Shaping a minibinder against 5-hydroxyisourate hydrolase

This site on 5-hydroxyisourate hydrolase from Halalkalibacterium halodurans mixes hydrophobic side chains with charged groups, hydroxyls and accessible backbone. A binder must shield the greasy parts from water without leaving the polar parts unpartnered. Here an 83-residue minibinder meets that surface mainly with its strands. All the complexes are modelled, and every outcome is a prediction drawn from them rather than a measurement.

Target sequence: MSGKVTTHVLDTSCGKPAAGVVVELWRIVEGGESELLTKAVTNQDGRLDKPLLTENKMARGVYELRFQVGDYFLRNGFVNQAYPFLHVIPVRFGLEDVNEHYHVPLLVAPGGYSTYRGS

Starting binder: MTLFEYVLRLLAGLGIPNPEVEEEVREFPDHILYSYAVKKRGKLYRVAVDKDRDGNLHIAFVNLSDPKYGMLSITVRESEVEQ

Structure prediction before any mutation:
Amino acid sequence: MSGKVTTHVLDTSCGKPAAGVVVELWRIVEGGESELLTKAVTNQDGRLDKPLLTENKMARGVYELRFQVGDYFLRNGFVNQAYPFLHVIPVRFGLEDVNEHYHVPLLVAPGGYSTYRGS
Amino acid sequence: MTLFEYVLRLLAGLGIPNPEVEEEVREFPDHILYSYAVKKRGKLYRVAVDKDRDGNLHIAFVNLSDPKYGMLSITVRESEVEQ
């Protein structure tokens, strides 16, 4: 039985998967300190080639996804500002059942985003 | 109704009735992405729909002619669209 943490990123301003977005998974410990567990980049389908966290690494706790969308928007010419409005989008979530699939997609445009627990 | 008809109703409710619309569909192993490029009176918009494997439609609306403003989003069941 395999639990995992996955995501995909869709660029809703162009209606296509967001390729080349850096995604980090962090573990949050008491006191608000955080530890980087995994760093990956979205592929041409806006997905990661491997889950951010899999079976034997699944552990109960608080985690945070960090989507580096500012660099993505700058690279694709959607914004020409030194500081894009959305720079890094944090999504903090609880992992309770190590046998579950935690799929956490991001729909993003330069001025807003939506995330949810997907399937 | 069809997803396309549902999108037209959403656009009308946002003050964009009877627009020019072009649909693009991309299929992936575990979801389908629908993109609706919308034009009305020289203004450009997009409705993006991510249909997941459980039949949830995650819908986002973006005003492309005013790109610094946000995104509106809702989630509905496909069964509610198809009723």
């Amino acid at each position: 039985m395999s639990g995992k943490v996955t995501t995909h990123v869709l660029d809703t301003s162009c209606g296509k998967p967001a390729a080349g977005v850096v995604v980090e998974l962090w573990r949050i410990v008491e006191g608000g300190e955080s530890e980087l567990l995994t760093k990956a980049v979205t592929n041409q389908d806006g997905r990661l080639d491997k889950p951010l966290l899999t079976e034997n690494k699944m552990a109960r706790g608080v985690y945070e996804l960090r989507f580096q969308v500012g660099d993505y928007f700058l690279r694709n010419g959607f914004v020409n500002q030194a500081y894009p409005f959305l720079h890094v989008i944090p999504v903090r979530f609880g992992l309770e059942d190590v046998n579950e699939h935690y799929h956490v997609p991001l729909l993003v445009a330069p001025g807003g985003y939506s995330t949810y627990r997907g399937s | 109704m069809t997803l396309f008809e549902y999108v037209l109703r959403l656009l009308a409710g946002l003050g964009i009735p009877n627009p020019e619309v072009e649909e693009e569909v991309r299929e992936f192993p575990d979801h389908i992405l629908y993109s609706y490029a919308v034009k009305k009176r020289g203004k450009l918009y997009r409705v993006a729909v991510d249909k997941d494997r459980d039949g949830n439609l995650h819908i986002a609306f973006v005003n492309l002619s005013d790109p610094k403003y946000g995104m509106l989003s809702i989630t509905v069941r496909e069964s509610e669209v198809e009723q």

The first variant carries the swap H31Y on the binder's second strand, where His31 touches target His8 and hydrogen-bonds to target Arg47. Per the model, it probably enhances recognition of the target, and it is kept. Tyr31 lies against target His8, Leu10 and Arg47 and hydrogen-bonds to the backbone of target Asp45, so its longer reach likely explains the gain.

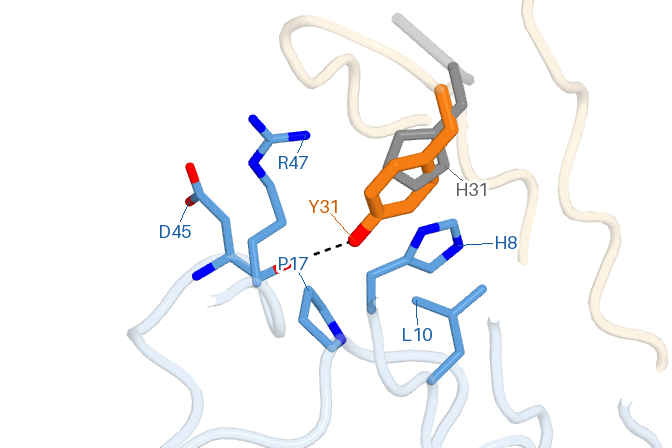
H31Y beside target His8, Leu10, Asp45 and Arg47, with the old side chain gray, the new one orange and the target blue. Each close-up shows one of several predicted models, with close polar atoms joined by dashes; the text goes by what most predictions agree on, which may be fewer bonds.

L33Q, A60N and M71Y come together. Leu33, on strand two, touches target Leu10 and Lys16; Ala60, on strand four, meets target Thr12; and Met71, on strand five, spans target Thr12, Leu107 and Gly112 through Ser114. With these present, the binder's hold is predicted to loosen greatly, and they are dropped. No reliable pose emerges. Putting polar groups into nonpolar contacts may be the cause.

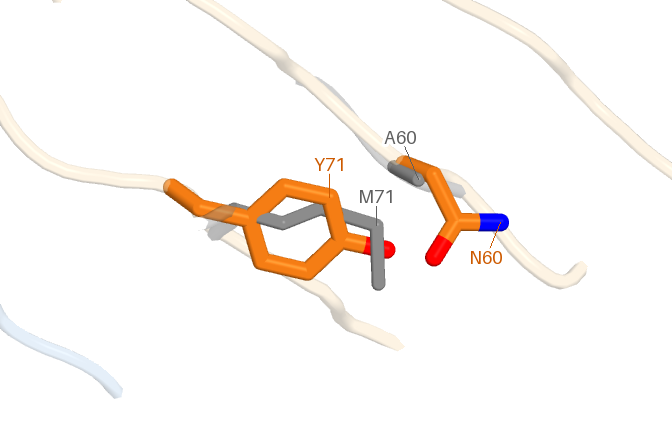
M71Y and A60N, with the old binder laid onto the new pose.

The next variant combines S35T, G70K and M71Y. Ser35, on strand two, touches target Gly15, while Gly70, in the loop before Met71, grazes target Gly111 and Gly112. Computed binding comes out weaker than for the best design so far, which stands. Thr35 keeps its contact, Lys70 finds no steady partner, and Tyr71 hydrogen-bonds to target Leu107 and Ser114 but leaves target Thr12. The new bonds may not repay the loss of methionine's flexible fit.

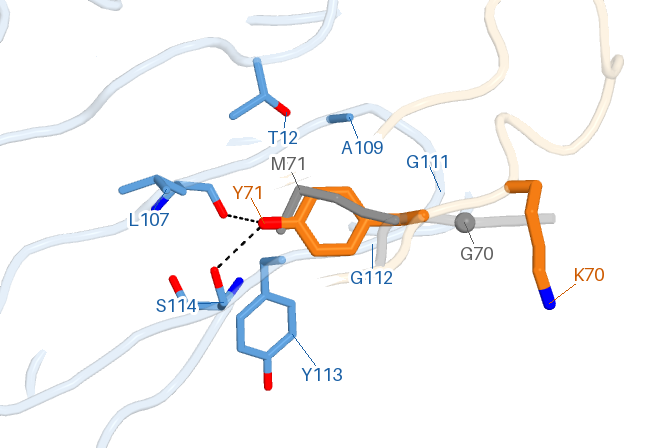
M71Y and G70K with target Thr12, Leu107, Ala109 and Gly111 through Ser114.

L33F alone enlarges the leucine resting on target Leu10 and Lys16. Per the model, it probably impairs recognition, so leucine stays. Phe33 also reaches target Gly15 and Pro17, but binder Ala60 and Val62 lose target Thr12 and Ala109, respectively. The ring may gain locally while shifting the sheet elsewhere.

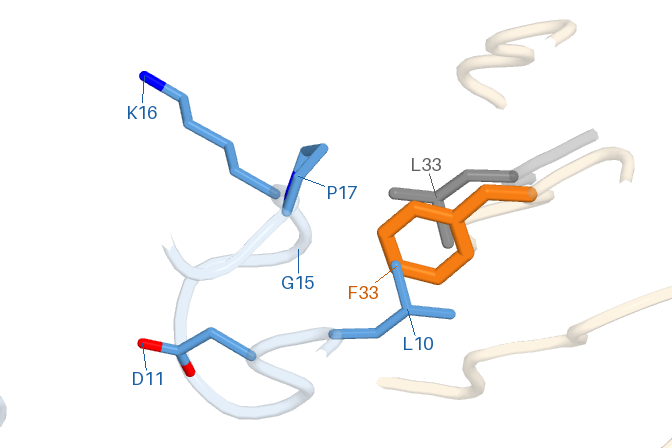
L33F beside target Leu10, Gly15, Lys16 and Pro17.

D54S shortens a loop aspartate that touches and hydrogen-bonds to target Ser119. Provided this swap is present, the hold is expected to loosen, so it is discarded. Ser54 still makes a hydrogen bond but no longer nestles against that residue, suggesting that aspartate's size or charge helps.

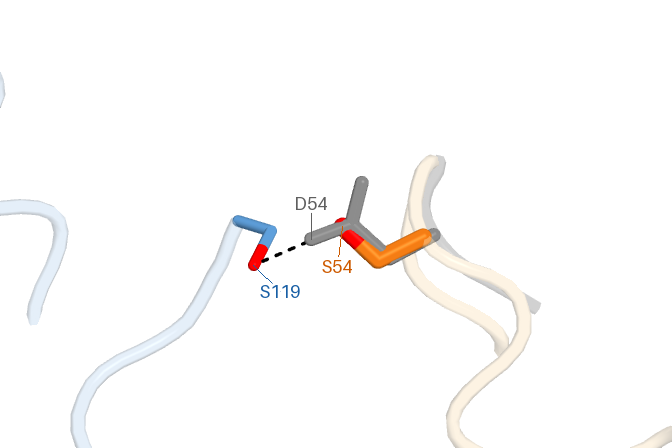
D54S beside target Ser119.

Y31F, L33F and L44R alter the tyrosine bonded to target Asp45, the leucine on target Leu10 and Lys16, and a third-strand residue without steady target contact. Predicted binding comes out slightly stronger, and all three carry forward. Phe31 gives up the hydrogen bond but retains the ring contacts, Phe33 again reaches target Gly15 and Pro17, and Arg44 has no steady partner. The contacts do not explain why this combination succeeds where L33F alone does not.

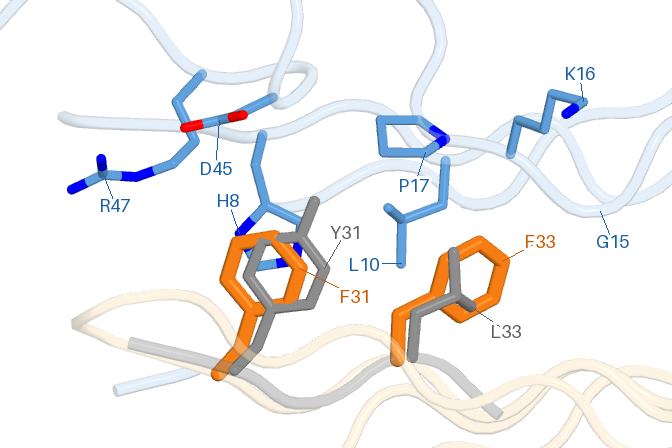
Y31F and L33F with target His8, Leu10, Gly15 through Pro17, Asp45 and Arg47.

F33L and M71Y replace the ring over target Leu10 and Gly15 through Pro17, and the methionine now touching target Thr12, Val108 and Gly112 through Ser114. Per the model, the pair probably impairs recognition severely, and neither is kept. Leu33 covers less, while Tyr71 again trades target Thr12 for hydrogen bonds. Either loss could contribute.

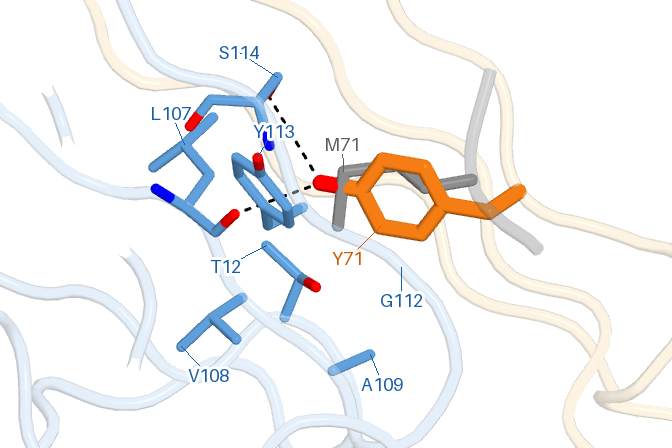
M71Y with target Thr12, Leu107 through Ala109 and Gly112 through Ser114.

F28H and D54W change a first-strand ring lying on target Pro17 and Asp45, and the aspartate bonded to target Ser119. With both present, the predicted hold loosens sharply, and the variant is set aside. Its placement is uncertain, so the more polar ring and the bulkier loop remain only possible causes.

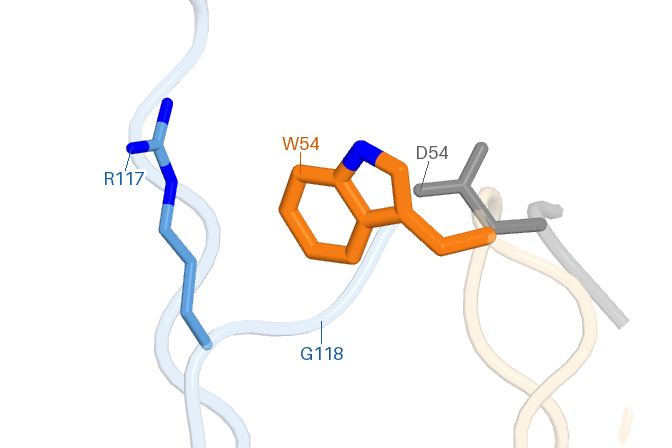
D54W near target Arg117 and Gly118, with the old binder laid onto the new pose.

F33D, A60N and L64H affect the ring over target Leu10, the alanine now grazing target Thr12 and Leu107, and a loop leucine touching target Ser13. Modelled binding comes out far weaker than for the best design so far, and none is retained. There is no dependable pose, though a carboxylate facing target Leu10 would plausibly be costly.

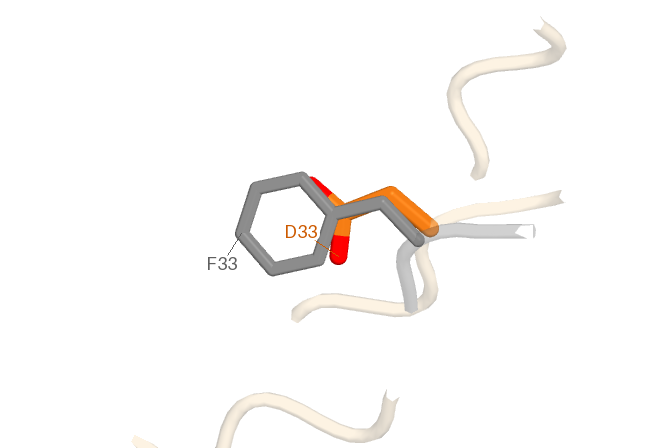
F33D, with the old binder laid onto the new pose.

F31D and F33L remove both rings around target Leu10, including the one touching target His8 and Arg47. Per the model, recognition probably suffers greatly, so the rings stay. The complex cannot be placed with confidence. Since earlier designs accommodate Leu33, Asp31 is the likelier cause, despite the positive arginine nearby.

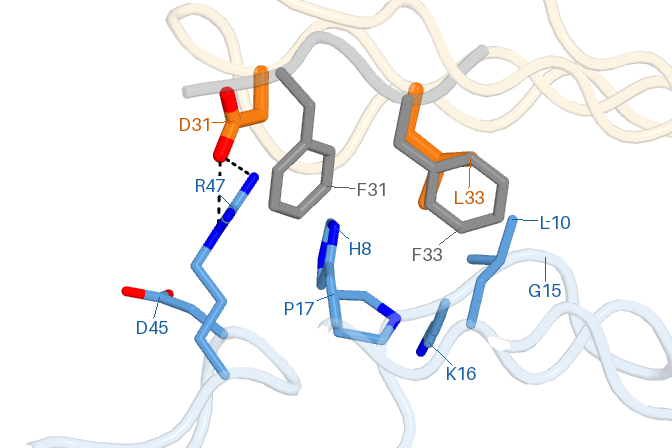
F31D and F33L with target His8, Leu10, Lys16, Pro17 and Arg47.

F28R, D30K and R53H replace the ring on target Pro17 and Asp45, a loop aspartate salt-bridged to target Arg47, and a loop arginine brushing target Ser119. Provided all three are present, the hold is expected to loosen greatly, and they are rejected. No trustworthy pose results. Reversing the charge opposite target Arg47 is a plausible cause, though it is never tested alone.

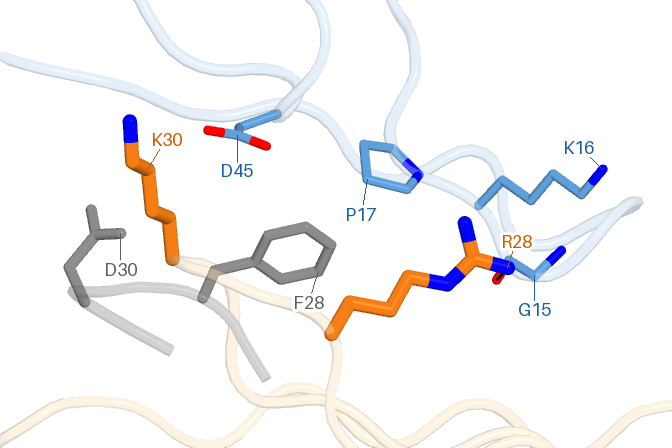
F28R and D30K with target Gly15 through Pro17 and Asp45, the old binder laid onto the new pose.

A60V and M71N enlarge the alanine near target Thr12 and Leu107 and shorten the methionine spanning target Thr12, Val108 and Gly112 through Ser114. Computed binding comes out far weaker, and both are dropped. Val60 settles against target Thr12 and Leu107, but Asn71 reaches only target Gly112, bonding to its backbone. Losing methionine's broad coverage probably outweighs these gains.

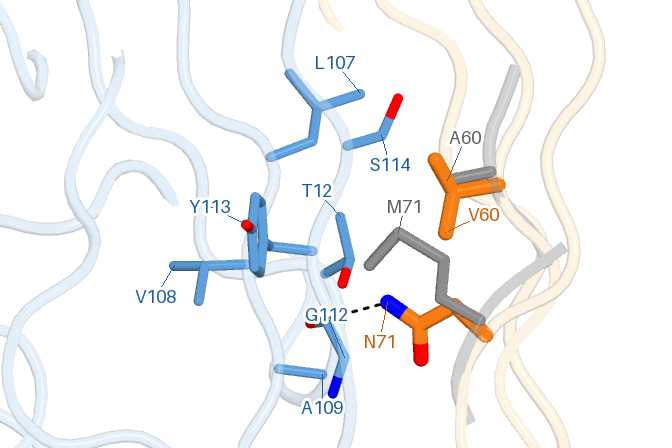
M71N and A60V with target Thr12, Leu107, Val108 and Gly112 through Ser114.

F31Y, F33L and K40H change the rings around target Leu10 and a second-strand lysine lacking steady target contact. Per the model, they probably impair recognition, and the best design so far stands. Tyr31 regains its bond to target Asp45, while Leu33 releases target Gly15 and Pro17 and binder Arg46 loses its bond to target Thr12. These losses may matter, although L33F alone shows that having those contacts is not enough.

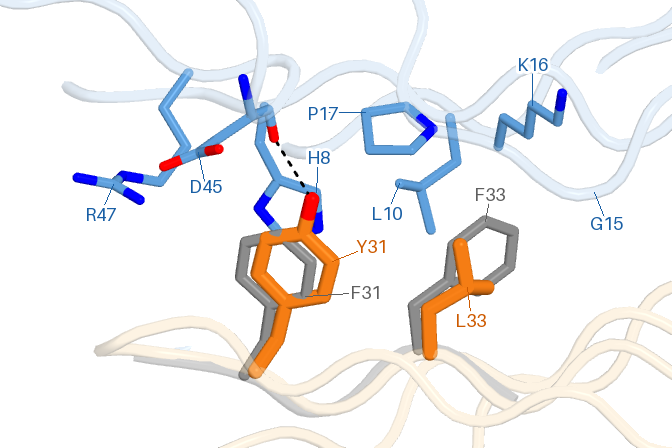
F31Y and F33L with target His8, Leu10, Gly15, Pro17, Asp45 and Arg47.

R26W arrives with I32T. Arg26, on strand one, bonds to the backbone of target Gly15, touches target Pro17 and sits near the similarly charged target Lys16; Ile32, on strand two, has no steady target partner. With these swaps, the hold is predicted to tighten, and both carry forward. Trp26 lies across target Gly15 through Pro17, while Thr32 stays unengaged. Replacing charge repulsion with a broad ring is the likely reason, though an indirect effect of Thr32 cannot be excluded.

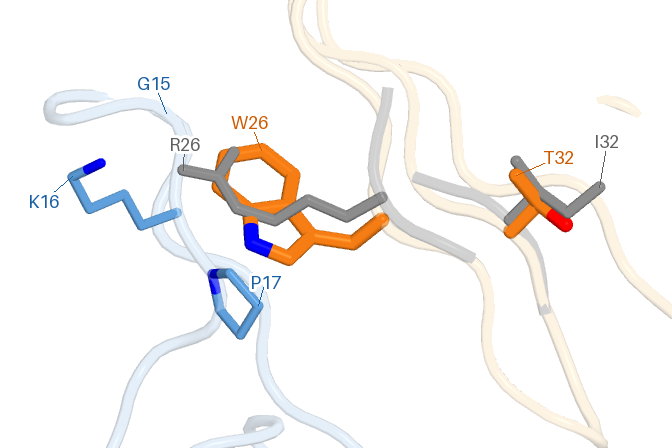
R26W and I32T with target Gly15, Lys16 and Pro17.

F31Y and D52N alter the ring on target His8, Leu10 and Arg47, and a third-strand aspartate skimming target Gly118 and Ser119. Predicted binding comes out about equal to the best design so far, which is retained. Tyr31 and Asn52 bond to the backbone of target Asp45 and Ser119, respectively, but binder Asp54 loses a bond to that serine. Gains and losses may cancel.

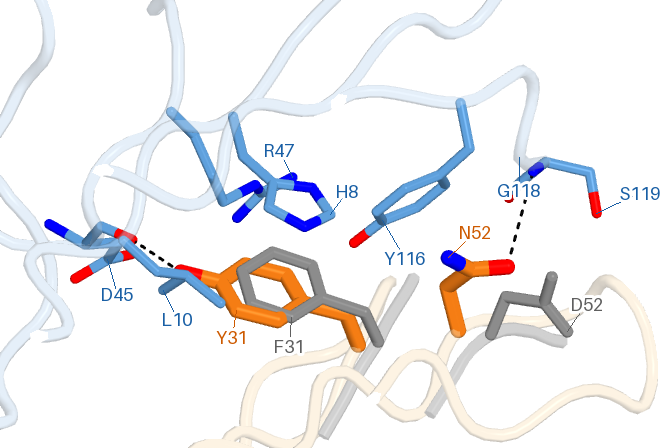
F31Y and D52N with target His8, Leu10, Asp45, Arg47, Gly118 and Ser119.

E24Y, F28R and R53Y replace a first-strand glutamate grazing target Lys16, the ring on target Pro17, Asp45 and Arg47, and an arginine whose backbone bonds to target Ser119. Per the model, they probably impair recognition, and none is kept. Tyr24 finds no steady partner, and Tyr53 preserves the backbone bond. Arg28 forms a salt bridge with target Asp45 but abandons target Pro17 and Arg47, while binder Phe31 loses target Leu10. The charge pair apparently cannot replace that packing.

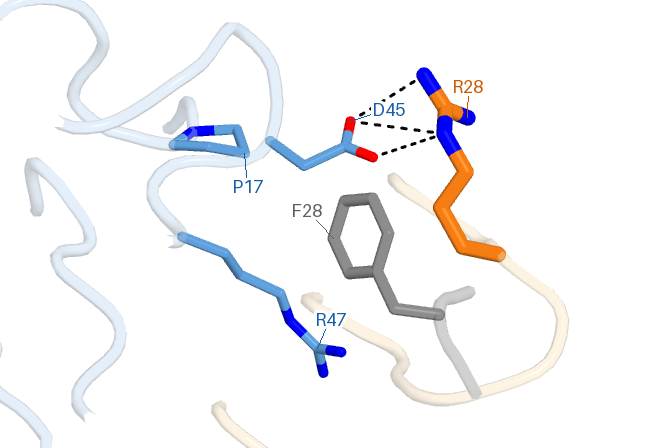
F28R beside target Pro17, Asp45 and Arg47.

The best design overall carries R26W, H31F, I32T, L33F and L44R. It is predicted to bind far better than the start, with a confidently modelled interface.

Final binder: MTLFEYVLRLLAGLGIPNPEVEEEVWEFPDFTFYSYAVKKRGKRYRVAVDKDRDGNLHIAFVNLSDPKYGMLSITVRESEVEQ

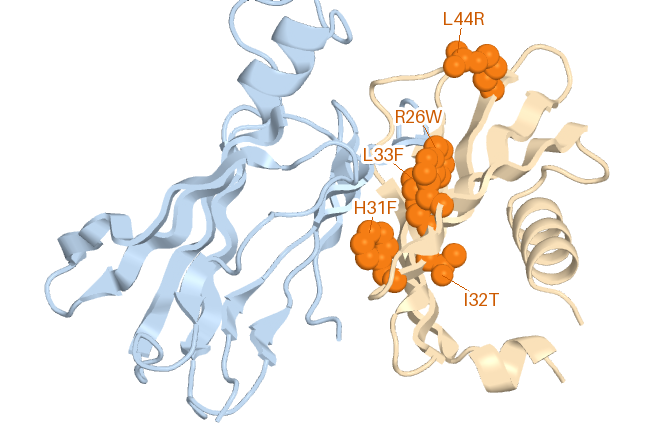
The final complex, with the target pale blue, the binder pale orange and the side chains that differ from the start as orange spheres.

The predictions favor an aromatic patch at binder positions 26, 28, 31 and 33, covering target His8, Leu10, Gly15 through Pro17 and Arg47. Tryptophan appears to suit 26, phenylalanine 28, and either phenylalanine or tyrosine 31, while the value of Phe33 depends on the accompanying swaps. Flexible, nonpolar Met71 covers the target strand around Tyr113; every variant replacing it fares worse, although none changes it alone. Polar binder residues complete the interface: Asp30 pairs with target Arg47, and Asp54 bonds to target Ser119. Arg46 and Asp50, neither ever varied, bond to the target backbone at Thr12 and Ser13 and to target His8 and Tyr116, respectively. Mostly on the evidence of combined swaps, the predictions disfavor charges within the aromatic patch, positive residues facing target Lys16 or Arg47, and giving up broad nonpolar contact for an extra hydrogen bond.